The starting design is a 122-residue nanobody modelled against a bacterial protein, regulator of ribonuclease activity B. The effects described are computed: structures and outcomes alike are predictions, and no binding was measured.

Target: MSLDMQEWRAETTAIVNELLADGSNPDLEYDIEHHFACQDFDQLEKAAVDLFKAGFEVTDAEEMELDDGAPIFCFDATIERKLDIETIVADIEKMLPILKKYGVDYDGWGTYFQE

Starting binder: EVKLVESGGGLVQPGGSLRLSCAASGFDFPIYSMAWYRQTPGKQRDLVADIRRSGITNYGDSVKGRFTISRDNTKNTVYLQMNSLKPEDTAVYYCTASNYYSASRRYPPDSWGQGTQVTVSS

Predicted structure:
Amino acid sequence: MSLDMQEWRAETTAIVNELLADGSNPDLEYDIEHHFACQDFDQLEKAAVDLFKAGFEVTDAEEMELDDGAPIFCFDATIERKLDIETIVADIEKMLPILKKYGVDYDGWGTYFQE
Amino acid sequence: EVKLVESGGGLVQPGGSLRLSCAASGFDFPIYSMAWYRQTPGKQRDLVADIRRSGITNYGDSVKGRFTISRDNTKNTVYLQMNSLKPEDTAVYYCTASNYYSASRRYPPDSWGQGTQVTVSS
């Protein structure tokens, strides 16, 4: 397992544990929202297409600004999963080759608490 | 609809104290994390303090030991007690609510109040 995957596993473990410790329902499926960014709009759009083909729902790209005022483009890819660390980590592993191919940054994932 | 209304801001001398309040409605307040952010003109919004539904709190380094966040679930209200105020604490303070869990800082809370001005001047 790469060092990058060790960090993503640690973050995924923390998010899942915080949700469960706060009482989020472990029996439900959650919209797992993965966040992506790239300064090259065309490469980001190609990555979004490949993520869609891989089974994720994808949002339209949005333009945002970096701290120095330079533009950056962002989108989300979502998939429904139970709060299972190994399943979510496996999804991240599936996404990494696509991101590397197009030079797209992965900013982690999030989801909403559910009773 | 989610509604967050801040109050308690004002002008205070250095070393003084203020207590901010945020009245919340339109959502199931006890299951949300609540937070205070602040912003000075031309700068990004900074996390001041947050309090999770479990009661766990977190503070920005510059306010740790001087500010205290608390919540009253029976009144749907979150508070920020600000002691030993410094001119650097001058900002608009925003109450926020979120039930979104993430490590990413690029995705700020979805629900924000209108803000209350705190001014610390000699």

Numbering is sequential along each chain, not by an antibody scheme, and residues are the binder's unless assigned to the target.

CDR3 lies across an acidic patch of helix, strand and loop. Y100 hydrogen-bonds to target E33 and H35, while Y101 rests against the target helix at E18, L19 and D22. R106 forms a salt bridge with target D107, as R52 of CDR2 does with target E18.

The first variant, P30G with R52K, R106S and D110L, probably leaves predicted binding about as tight as before. K52 keeps the salt bridge to target E18 and also meets target D22, whereas S106 gives up target D107. Gains and losses may cancel, and the starting design remains the incumbent.

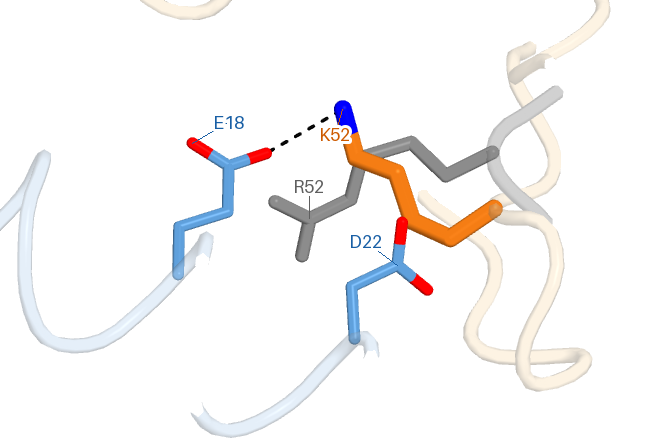
R52K beside target E18 and D22, with the old side chain gray, the new one orange and target residues blue. Dashes in these pictures mark polar contacts in a single prediction; the text goes by what most predictions agree on, which may be fewer bonds.

Swapping in F29E and R52K is predicted to give a stronger binder, which becomes the incumbent. In CDR1, F29 had no stable contact; now E29 and P30 lie against target F113, and Y32 hydrogen-bonds to target E18. K52 preserves its salt bridge, and D28 no longer sits near the like charge of target E115. Engaging CDR1 plausibly explains the gain, although neither substitution is tested alone.

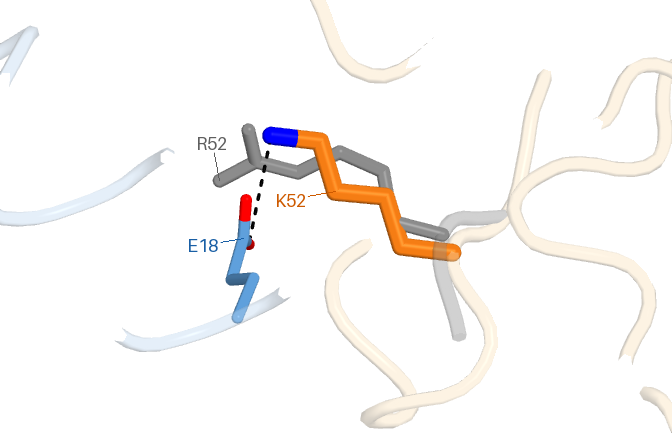
R52K and target E18, with the old binder laid onto the new pose.

In the model, the combination E29Y, P30Y, R106S and Y107H appears neutral and is not kept. Y29 touches target F113 and E115, but Y30 and S106 lose their partners. H107 trades the tyrosine's hydrogen bonds to target H35 and D76 for contact with target Y112, suggesting that those bonds are replaceable.

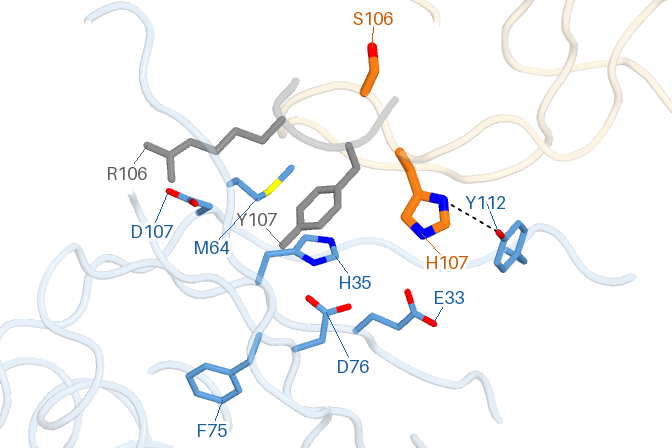
Y107H and R106S near target H35, M64, D76, D107 and Y112.

Carrying K52N, Y101W and Y107N, the modelled complex appears far less stable than the incumbent. No reliable pose emerges, so the new contacts are unknown. The variant removes the charge facing target E18 and the hydroxyls bonded to target D22, H35 and D76, and tryptophan may also fit poorly against the helix.

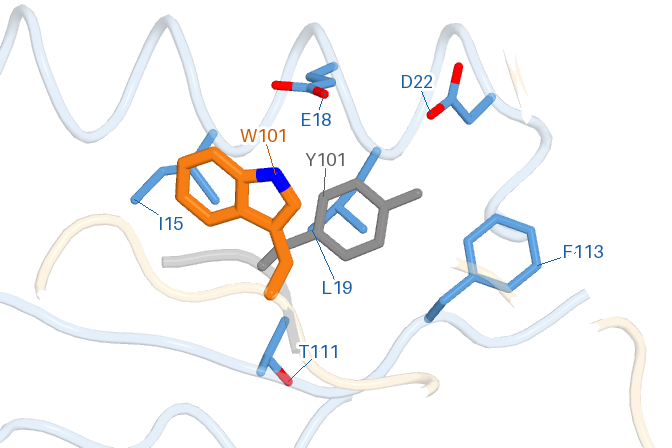
Y101W with target E18, L19, D22, T111 and F113.

Together, N99Q, S102V and P109R are predicted to enhance affinity, and all three CDR3 substitutions are carried forward. S102 hydrogen-bonded to the backbone of target W109; V102 instead sits against target G110, where the absence of a side chain may leave room for a small hydrophobic group. Q99 still only grazes the target and R109 has no stable partner, but the credit cannot be divided.

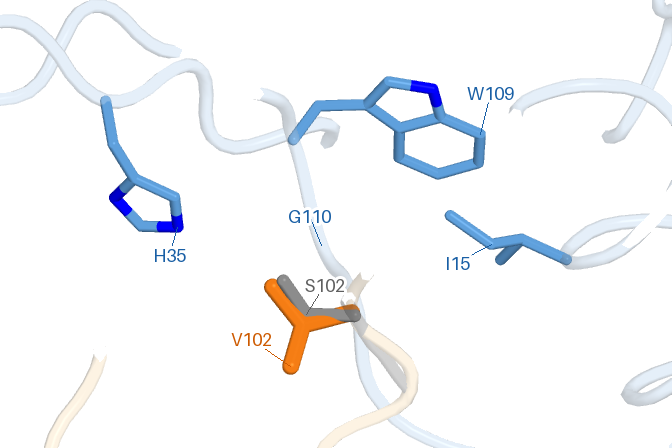
S102V among target I15, H35, W109 and G110.

E29F, K52T, Q99N and A103R probably leave the nanobody binding far less tightly in the model. R103 gains a salt bridge to target E18, and N99 a backbone hydrogen bond to target F113. However, positions 29 and 30 leave target F113 and Y32 releases target E18, a loss of CDR1 contact that may outweigh the additions.

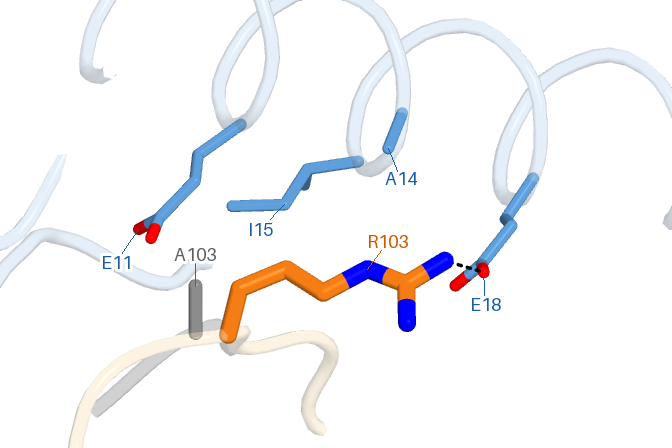
A103R beside target E11, A14, I15 and E18.

Introducing Y101F, R106S and D110S is expected to make a much weaker binder. The model cannot place it with confidence. Phenylalanine lacks the hydroxyl that bonded to target D22, and serine cannot replace the salt bridge to target D107; D110 had no lasting contact to lose.

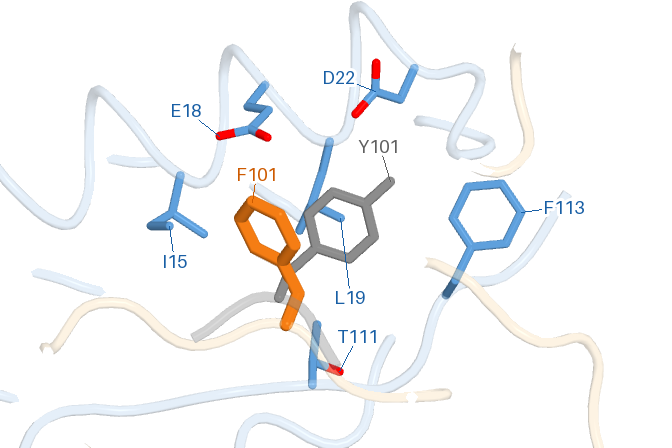
Y101F with target E18, L19, D22 and T111.

By the calculation, E29F, K52T and A103R appear to compromise binding. The pose shifts, R103 again pairs with target E18, and CDR1 again loses its hold. This variant differs from the earlier one containing A103R only in retaining Q99, so its smaller setback suggests that glutamine suits this background better than asparagine.

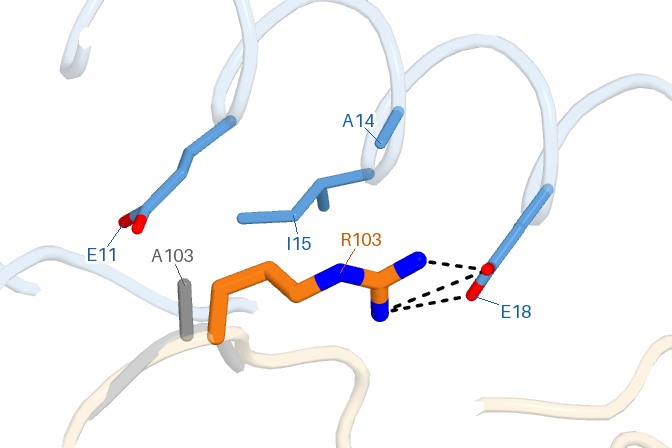
A103R and target helix residues E11, A14, I15 and E18.

With Q99M and Y101F, the predicted complex appears far less stable than the incumbent. It has no dependable pose, even with R106 intact. Because Q99 only brushed the target, the missing hydrogen bond from Y101 to target D22 is the likelier cause, though methionine may contribute.

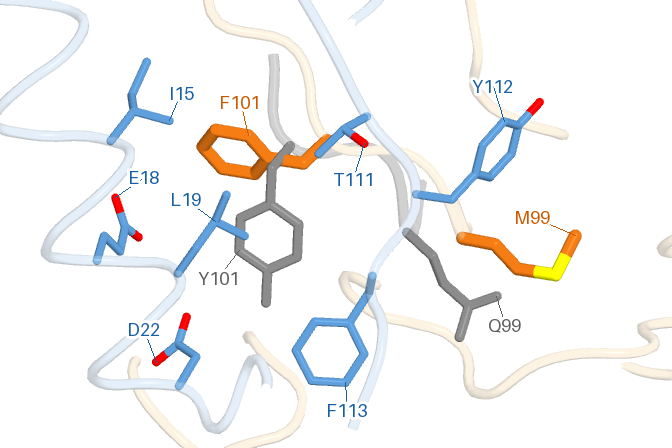
Y101F and Q99M near target E18, D22, T111, Y112 and F113.

The prediction for P30A with Y100H is a large reduction in affinity. H100 still bonds to target E33 and touches target Y112, but the smaller ring loses target H35, G110 and T111. Positions 29 and 30 also part from target F113, so the cost may be shared between CDR1 and CDR3.

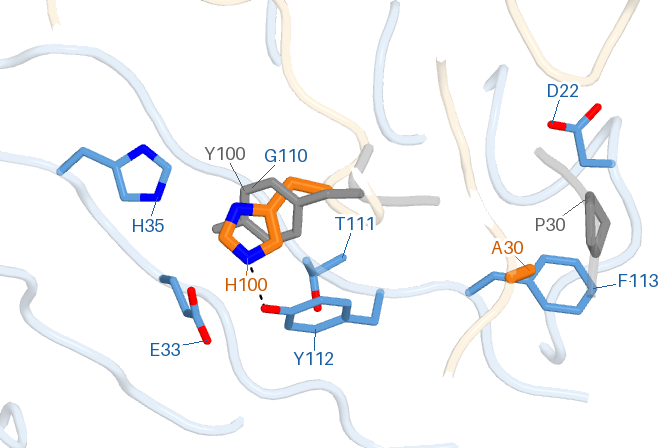
Y100H and P30A with target E33, H35, G110, Y112 and F113.

K52N with Y100V probably loosens binding in the model. N52, like the lysine in this incumbent, only skims target E18. V100 stays against target G110 and Y112 but has no hydroxyl for target E33 and H35, and new contacts from R105, R106 and Y107 apparently do not make up the difference.

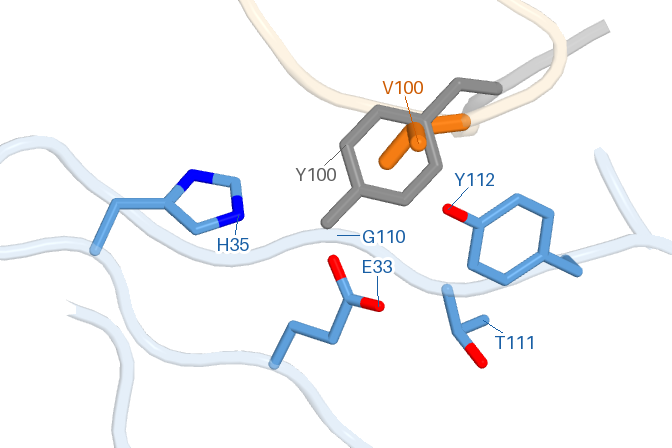
Y100V among target E33, H35, G110, T111 and Y112.

Swapping in E29F and V102G is predicted to leave a far weaker binder. Glycine has no side chain to set against target G110 and may make CDR3 more flexible. The pose shifts, and although Q99 and Y101 gain contact with target F113, CDR1 loses both that residue and target E18.

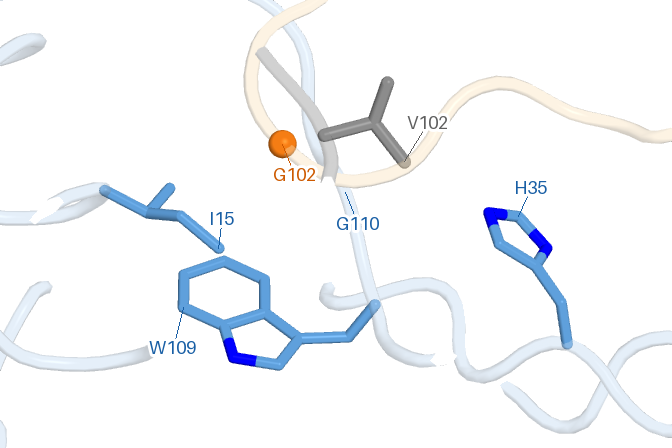
V102G beside target I15, H35, W109 and G110.

As modelled, P30N, I56F, Y100G and Y101W appear to compromise binding severely. No trustworthy pose is found. Deleting the ring that spanned target H35 to Y112 while enlarging its neighbour probably disrupts the centre of the interface, though the other substitutions may add to the damage.

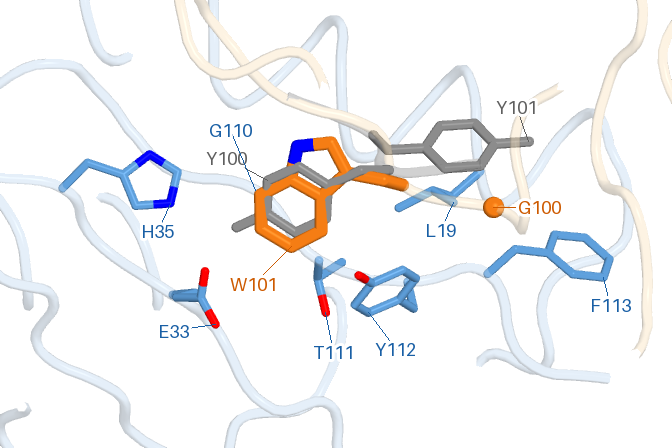
Y101W and Y100G with target L19, E33, H35, T111 and Y112.

Carrying Q99F and Y100R, the computed complex appears much less stable than the incumbent. Its pose is also uncertain. Arginine might seem suited to target E33, but a flexible cation is unlikely to reproduce the flat packing of tyrosine, and F99 adds bulk next door.

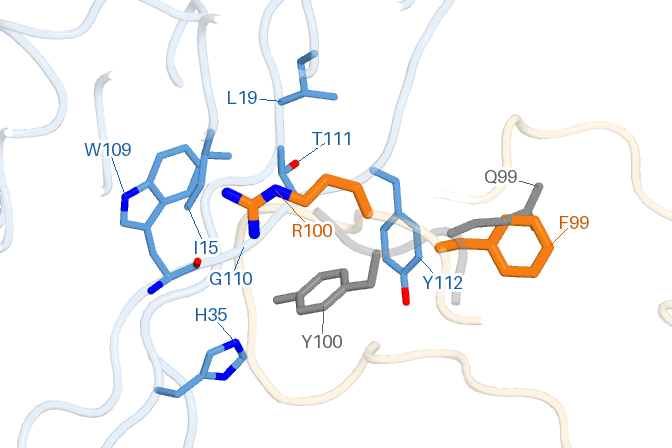
Y100R and Q99F near target H35, G110, T111 and Y112, with the variant laid onto the earlier design's pose.

Y32H with R105Y is computed to be affinity-reducing. Position 105 has no stable contact either way, whereas H32 barely reaches target E18, to which the tyrosine was hydrogen-bonded. The shorter side chain at 32 is therefore the more likely cause.

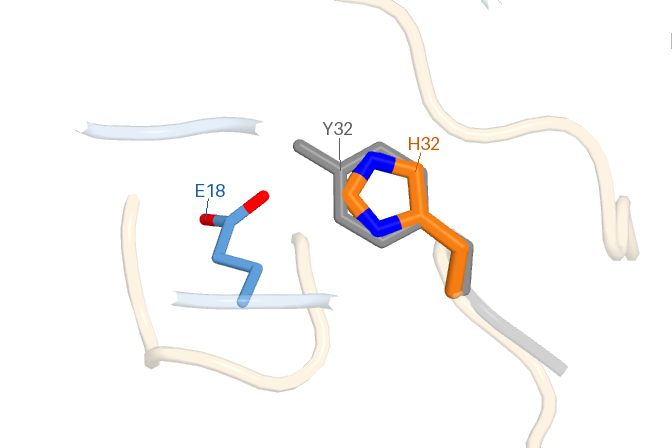
Y32H beside target E18.

D28T, S33L, R105P and D110S probably tighten predicted binding, and this variant becomes the incumbent. None of these positions holds a steady contact before or after, so their contacts do not explain the gain. Proline may stiffen CDR3, and removing aspartates may ease repulsion from the acidic target.

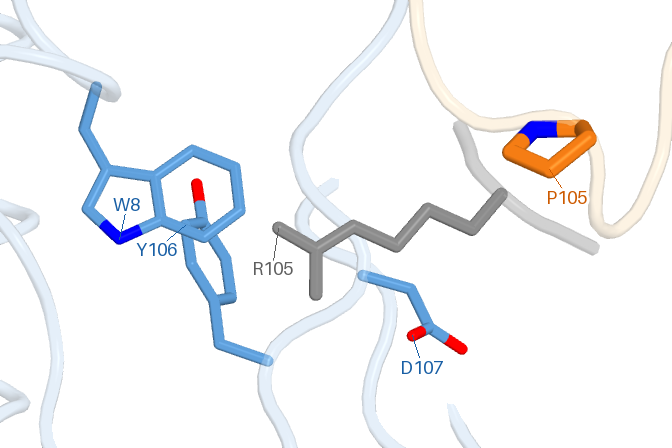
R105P near target W8, Y106 and D107.

Introducing E29F, Q99N, V102S and R109P, all returns to starting residues, is expected to give a far weaker binder. In the incumbent, R109 now forms salt bridges with target E33 and D76, which proline removes. F29 still touches target F113, and N99 and S102 recover their hydrogen bonds to the target backbone. The pose shifts, however, and Y100 no longer lies against target H35; lost packing and charge pairing plausibly dominate.

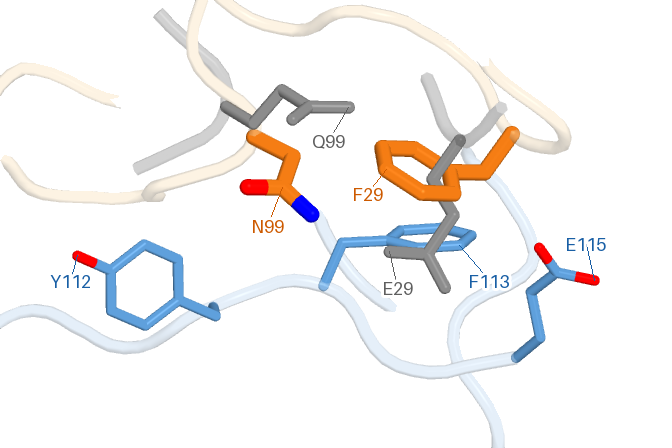
E29F and Q99N with target Y112, F113 and E115.

The best design overall carries D28T, F29E, S33L, R52K, N99Q, S102V, R105P, P109R and D110S. It is predicted to bind far better than the starting design, through a confidently modelled interface.

Final binder: EVKLVESGGGLVQPGGSLRLSCAASGFTEPIYLMAWYRQTPGKQRDLVADIKRSGITNYGDSVKGRFTISRDNTKNTVYLQMNSLKPEDTAVYYCTASQYYVASPRYPRSSWGQGTQVTVSS

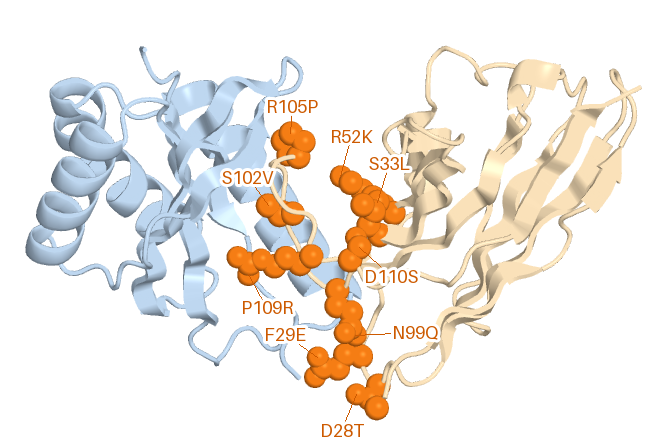
The final complex, with the target pale blue, the binder pale orange and side chains that differ from the start as orange spheres.

Against this target, the predictions favor a pair of CDR3 tyrosines that combine ring packing with hydrogen bonding: Y100 at target E33 and H35, and Y101 at target D22 on the helix. Beside them, they favor a small hydrophobic residue at 102, against target G110, and alanine at 103. In CDR1, the preferred arrangement has E29 and P30 on target F113 and Y32 reaching target E18, although a variant with tyrosines at 29 and 30 fares about as well. Basic side chains meet the surrounding acids: K52 at target E18, R109 at target E33 and D76, and the apparently more dispensable R106 at target D107.

The predictions disfavor replacing either central tyrosine, even with another aromatic residue, as well as shortening Y32, restoring F29, or placing glycine at 102 or arginine at 103. Each of these preferences is inferred from substitutions made in combination.